The starting design is a 68-residue helical minibinder that lays its second helix across a mostly helical face of the bacterial CRISPR-associated protein Cas1, with support from its first and third helices. All structures here are models, and every effect on binding is a computed estimate that has not been tested experimentally.

Target sequence: MRFRGRSRRPPLDPVNALLSFLYTLLTHDCRSAAEAVGLDPAVGFLHRDRPGRPSLALDLMEELRPVLADRLALSLINRRQLGARDFETRDGGAVTMTDDGRRTLLTAWQARKREELVHPFLGEKAPLGLVPYIQAQMLSRHLRGDLDAYPPWFWR

Starting binder: MKMTRAERKMEYYYRKMGRAKPSERLYYWQQAQAYTEEAIVMASDQDRVERIMRRSSRWALRAYRRNN

In silico complex, binder last:
Amino acid sequence: MRFRGRSRRPPLDPVNALLSFLYTLLTHDCRSAAEAVGLDPAVGFLHRDRPGRPSLALDLMEELRPVLADRLALSLINRRQLGARDFETRDGGAVTMTDDGRRTLLTAWQARKREELVHPFLGEKAPLGLVPYIQAQMLSRHLRGDLDAYPPWFWR
Amino acid sequence: MKMTRAERKMEYYYRKMGRAKPSERLYYWQQAQAYTEEAIVMASDQDRVERIMRRSSRWALRAYRRNN
Repeated sequence: MRFRGRSRRPPLDPVNALLSFLYTLLTHDCRSAAEAVGLDPAVGFLHRDRPGRPSLALDLMEELRPVLADRLALSLINRRQLGARDFETRDGGAVTMTDDGRRTLLTAWQARKREELVHPFLGEKAPLGLVPYIQAQMLSRHLRGDLDAYPPWFWR
Repeated sequence: MKMTRAERKMEYYYRKMGRAKPSERLYYWQQAQAYTEEAIVMASDQDRVERIMRRSSRWALRAYRRNN
């Protein structure tokens, strides 16, 4: 039996608090990139009421989540760049990050986005932080008939 | 409620992006993202985060419309 998805609740532990921040940042990057090239992400963000139906913004997030969010979260914890003092428990049991923890997270996130990988379609190095914009441009070109197909990012 | 410095910088760089040559748009978009991220991460509550994200979206769309 597969684990079912959980409802989004306030995070109750440090790892989930960290992931919640990183997913918020990634979601914004994908939405902003789509908007910057004239695509409407609102279909995928505002009216997600059919499970399994792909949306532009969700597909872009799913392509990038492992490399921009999940691995960074593990690295921060495993390398002890974030520790217990970077989190606090609020009334009601929710876990939040301290001011210093959030600043450490911001610095690491922005450094991660400056790391370069070779883009599989372009064959050139690009910073990870530009990948949402590049993918949105390529989708925009595909929708206008300028490309034969949308080349999704398949990172391992 | 007053905008933070990061929020003002976010709006500044989106404005620059809307007036930029195509070769410069990506740089300004990156700057706008960096300050938006600072504003989100430093926000003290989720309602503020959501307001920042909505404002960022409106500015990104405005920049696109100005360039097209």

At one end of helix 2, binder Leu26, Trp29 and Gln30 cover a patch around target Leu130 and Tyr133. In the middle, binder Gln33 and Glu37 face polar target residues, including His28, Asp29 and Lys113. At the far end, binder Ile40, Val41 and Met42 meet the surface around target Leu25, Arg102 and Leu106. Each mutant is built on and compared with the best design so far, called the parent sequence.

## Mutant 1: p.Ala34Asp

Should p.Ala34Asp be adopted, the target is predicted to be held far more weakly. Binder Ala34, midway along helix 2, has a backbone hydrogen bond with target Gln110. The aspartate version cannot be placed reliably, so there are no new contacts to explain the drop.

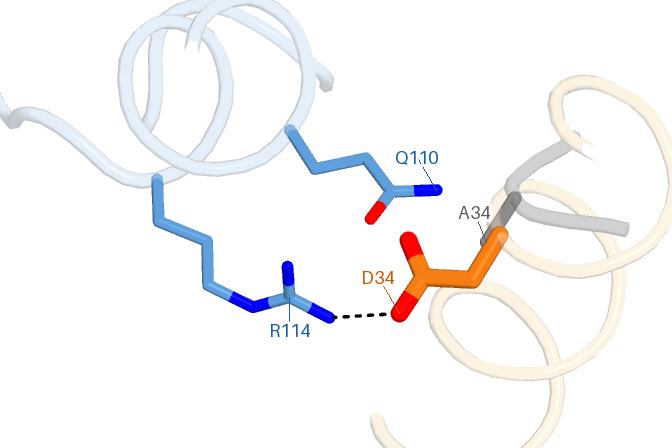
Close-up of p.Ala34Asp, with the old side chain gray, the new one orange, and target Gln110 and Arg114 blue. Dashes in these pictures mark polar contacts in a single prediction; the text follows the consensus of the predictions, so the two can differ.

## Mutant 2: p.Glu37Arg

With p.Glu37Arg, the binder likely ranks far below the parent sequence. Although close to the negative target Asp29, binder Glu37 rests against target Leu25, hydrogen-bonds to Trp109 and Gln110, and forms a salt bridge with Lys113. Arginine gives no dependable complex, plausibly because it brings bulk and positive charge up to that lysine.

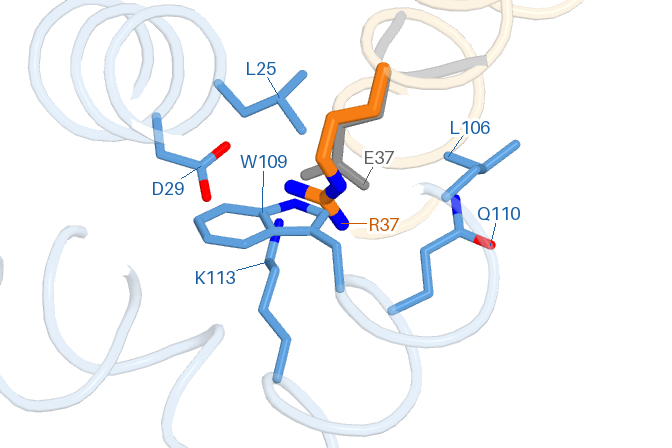
The p.Glu37Arg mutant overlaid on the parent's pose, near target Asp29, Trp109 and Lys113.

## Mutant 3: p.Glu37Leu

Modeling suggests that p.Glu37Leu greatly loosens binding, leaving the binder's placement uncertain. Leucine removes the like charge beside target Asp29, but cannot replace glutamate's hydrogen bonds or salt bridge. Hydrophobic packing alone appears insufficient here.

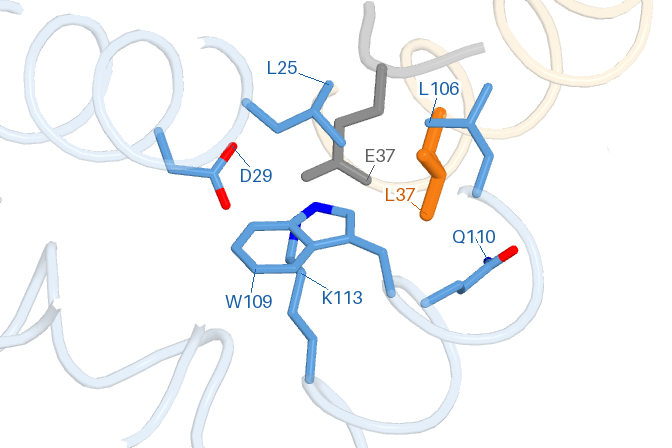
Position of p.Glu37Leu among target Leu25, Asp29, Trp109 and Lys113.

## Mutant 4: p.Gln33Tyr

For p.Gln33Tyr, the computed verdict is strongly detrimental. Binder Gln33 hydrogen-bonds to target His28 and Ser32, whereas the tyrosine mutant finds no convincing fit. A rigid aromatic ring may be too large for the center of this interface.

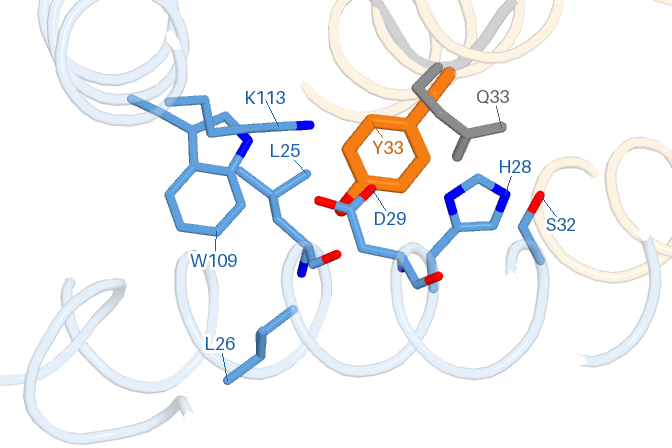
The p.Gln33Tyr mutant overlaid on the parent's pose, beside target His28, Asp29 and Ser32.

## Mutant 5: p.Gln33Ala

Adopt p.Gln33Ala and the target is expected to be held more tightly. Alanine gives up both glutamine hydrogen bonds and only grazes target His28, Asp29 and Lys113. Binder Trp29 gains contact with target Asp29, while binder Glu37 loses its bond to target Gln110. A small side chain may let the helix settle more comfortably, outweighing the lost bonds. This becomes the parent sequence.

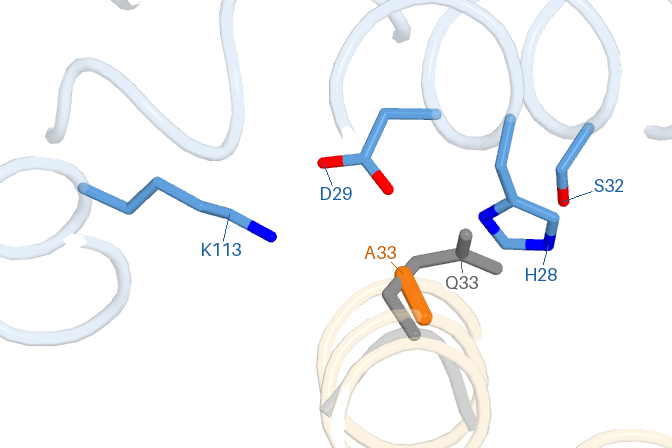
View of p.Gln33Ala with target His28, Asp29, Ser32 and Lys113.

## Mutant 6: p.Ala33Ser + p.Met53Arg

With p.Ala33Ser + p.Met53Arg, the binder likely falls below the parent sequence. Serine adds a hydrogen bond to target Asp29. On helix 3, arginine trades methionine's packing against target His28 for a positive charge near target Arg31. Binder Ser56 loses its bond to target His28, and binder Glu37 regains its bond to target Gln110 but stops packing against Lys113. Repulsion is a plausible cause, though neither mutation is isolated, and neither is kept.

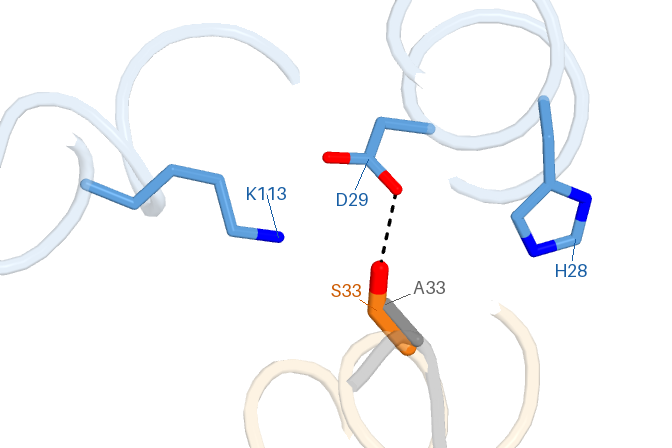
The p.Ala33Ser mutation beside target His28, Asp29 and Lys113.

## Mutant 7: p.Trp29Met

The models suggest that p.Trp29Met loosens binding sharply. Binder Trp29 spreads across target Asp29, Ala33, Leu130, Pro132 and Tyr133 and hydrogen-bonds to Ser32. Methionine has neither the broad ring nor its hydrogen-bond donor, which probably explains why no reliable binding mode emerges.

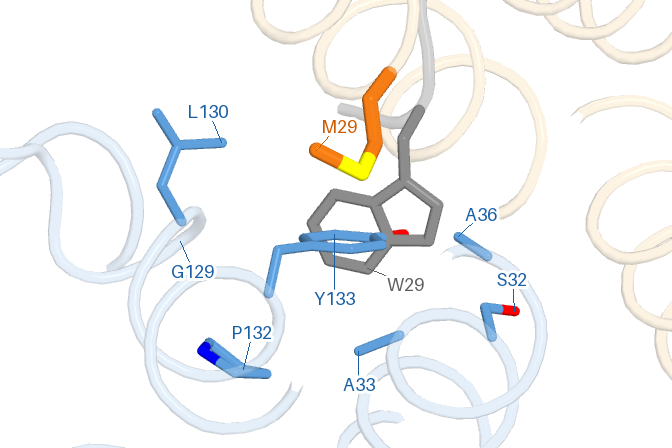
Close-up of p.Trp29Met with target Ser32, Ala33, Leu130 and Tyr133.

## Mutant 8: p.Thr36Tyr

The predicted verdict on p.Thr36Tyr is severely detrimental. Binder Thr36, on helix 2, sits against target His28. With tyrosine the complex is no longer well defined, perhaps because there is too little room beside the histidine.

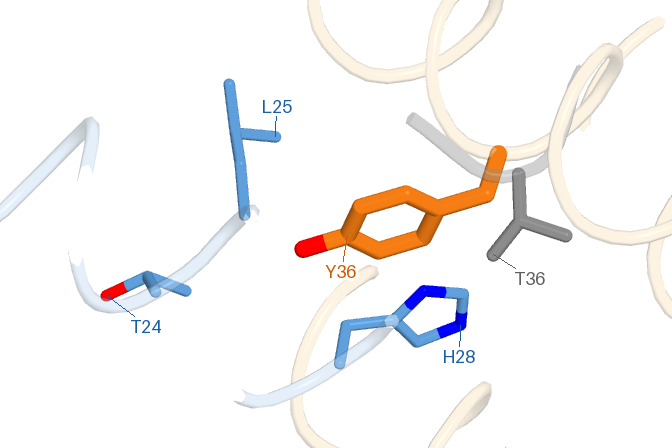
Position of p.Thr36Tyr near target Thr24, Leu25 and His28.

## Mutant 9: p.Val49Arg

Should p.Val49Arg be adopted, a much weaker hold on the target is expected. Binder Val49, on helix 3, just brushes target Thr24. Arginine reaches target Phe21 but also approaches target Arg102. Binder Met17, Met42 and Met53 gain packing, while binder Trp29 loses contact with target Asp29. Charge repulsion may cost more than the added contacts return.

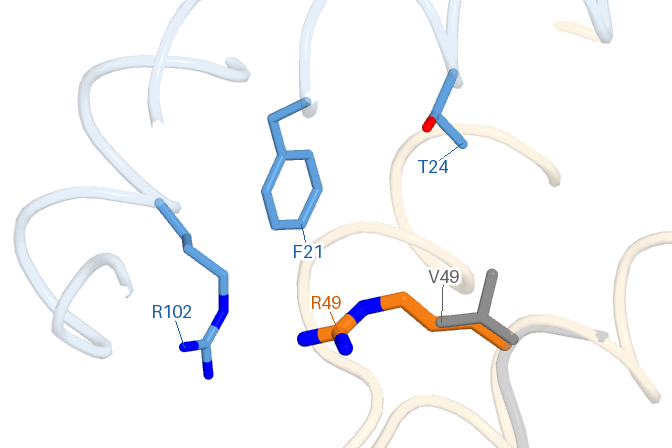
View of p.Val49Arg with target Phe21, Thr24 and Arg102.

## Mutant 10: p.Ala34Asp

With p.Ala34Asp, now alongside binder Ala33, the design likely ranks above the parent sequence. Aspartate retains the backbone hydrogen bond with target Gln110, packs against it, and adds a salt bridge to target Lys113. Binder Glu37 recovers its bond to target Gln110 while losing packing against Lys113.

This design differs from mutant 1 only at binder position 33, so the effect of aspartate depends on its neighbor. Perhaps removing glutamine leaves room for the charges to pair. Asp34 joins Ala33 in the parent sequence.

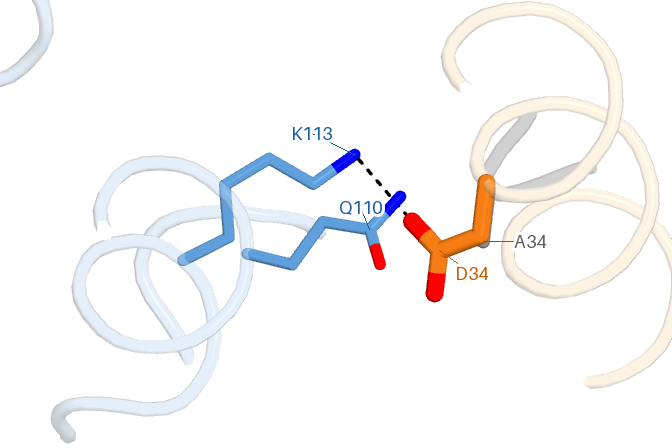
Close-up of p.Ala34Asp with target Gln110 and Lys113.

## Mutant 11: p.Ser56Pro

Modeling indicates that p.Ser56Pro greatly loosens binding. Binder Ser56 hydrogen-bonds to target His28 from helix 3. Proline removes the hydroxyl and tends to distort helices, and either effect could account for the lack of a credible docked arrangement.

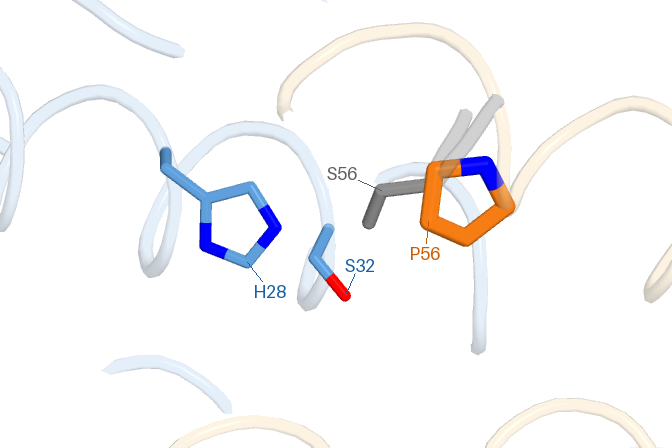
The p.Ser56Pro mutant overlaid on the parent's pose, near target His28 and Ser32.

## Mutant 12: p.Trp29Met

On the updated parent sequence, p.Trp29Met is computed to be strongly detrimental. Here tryptophan contacts target Asp29, Ala33, Leu130 and Tyr133 and still bonds to Ser32. Methionine again leaves the placement unresolved, so the added salt bridge apparently cannot compensate for losing the ring.

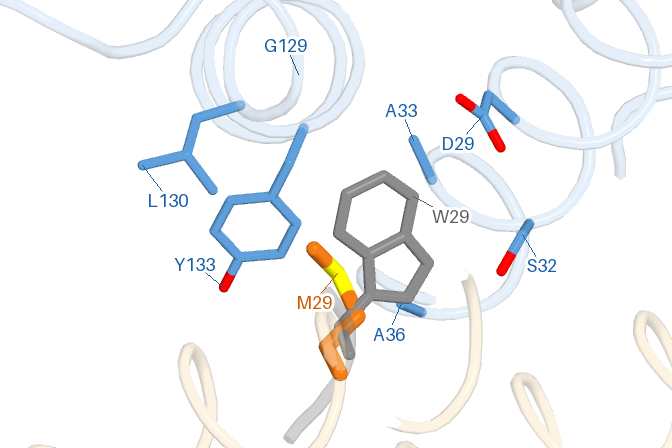
Position of p.Trp29Met among target Asp29, Ser32, Leu130 and Tyr133.

## Mutant 13: p.Thr36Val

Adopt p.Thr36Val and the target is predicted to be held about equally tightly. Valine resembles threonine in shape and keeps the contact with target His28, although binder Ile40 loses its own contact with that histidine. Given the tyrosine result, size seems to matter more than the hydroxyl. The parent sequence keeps threonine.

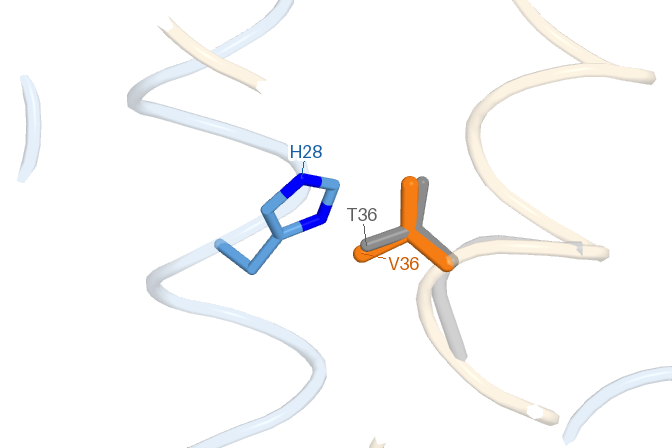
View of p.Thr36Val beside target His28.

## Mutant 14: p.Ile40Arg

With p.Ile40Arg, the binder likely ranks far beneath the parent sequence. Binder Ile40 nestles against target Leu25 and His28. The mutant yields no trustworthy complex, presumably because a long, charged side chain is costly to bury against leucine.

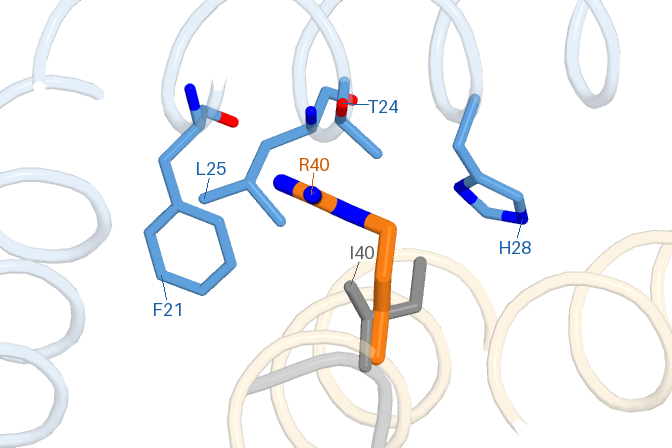
The p.Ile40Arg mutant overlaid on the parent's pose, near target Phe21, Thr24, Leu25 and His28.

## Mutant 15: p.Leu26Ile

The models suggest that p.Leu26Ile makes binding much looser. Binder Leu26 lies against target Leu130 and Tyr133, and the isoleucine version cannot be positioned with confidence. Branching closer to the backbone may spoil the fit, but the contacts do not explain so large a penalty.

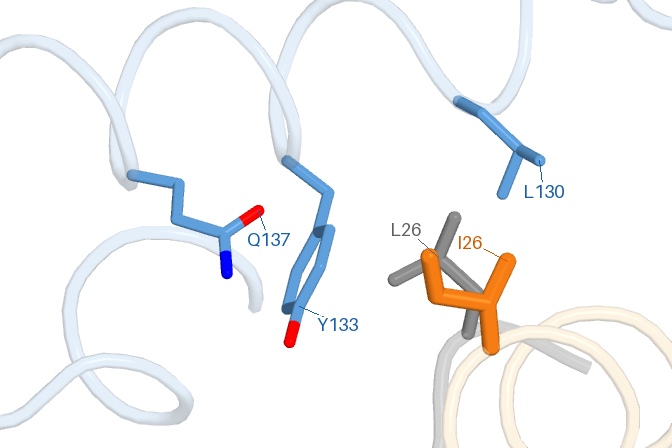
Close-up of p.Leu26Ile with target Leu130, Tyr133 and Gln137.

## Mutant 16: p.Gln30Val + p.Glu37Asn

For p.Gln30Val + p.Glu37Asn, the computed verdict is beneficial, and both are kept. Valine preserves the contact with target Leu130 using a nonpolar side chain. Asparagine still packs against target Leu25 and Trp109. It gives up the salt bridge and the bond to target Gln110, but hydrogen-bonds to target Asp29, Trp109 and Lys113, plausibly turning repulsion from Asp29 into attraction.

Elsewhere, binder Met42, Ser56 and Ser57 gain contacts with target Arg102, His28 and Arg31, respectively, while binder Tyr14, Trp29 and Ile40 lose those with target Ser32, Leu130 and His28. Neither mutation can be credited alone.

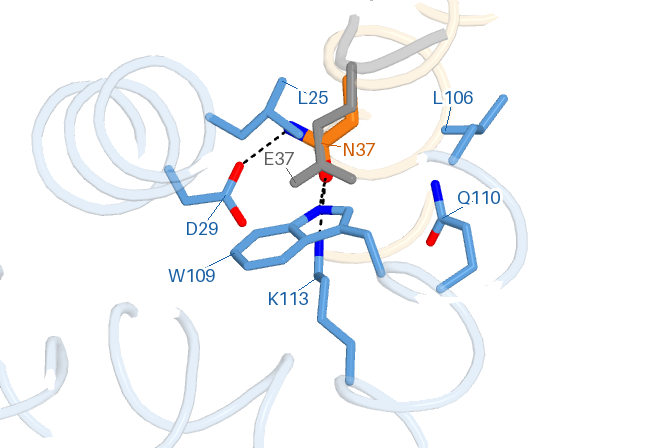
The p.Glu37Asn mutation among target Leu25, Asp29, Trp109 and Lys113.

## What the predictions favor

The best design carries p.Gln30Val + p.Gln33Ala + p.Ala34Asp + p.Glu37Asn. It ranks far above the start in predicted binding, with a confidently modeled interface.

Final binder: MKMTRAERKMEYYYRKMGRAKPSERLYYWVQAADYTNEAIVMASDQDRVERIMRRSSRWALRAYRRNN

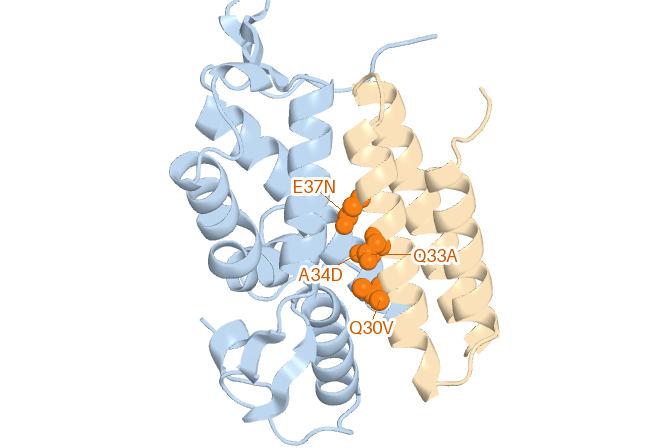
The final complex, with the target pale blue, the binder pale orange, and side chains that differ from the start as orange spheres.

The predictions favor an interface carried by binder helix 2, with hydrophobic anchors at both ends. Binder Leu26, Trp29 and Val30 cover the patch around target Leu130 and Tyr133, while binder Ile40 and Val41 cover target Leu25. Between them, the preferred binder has a small alanine at 33, an aspartate at 34 to meet target Lys113 once that alanine is present, and compact threonine or valine at 36. Position 37 suits a polar side chain able to bond with target Trp109 and Lys113, with asparagine ranking best in combination with binder Val30. Helix 3 supports this through binder Met53 and Ser56 at target His28.

The models argue against aromatic bulk at binder positions 33 and 36, leucine or arginine at 37, proline at 56, and arginine facing target Leu25 or Arg102, and possibly Arg31. Even conservative-looking swaps at binder Leu26 and Trp29 carry large predicted penalties.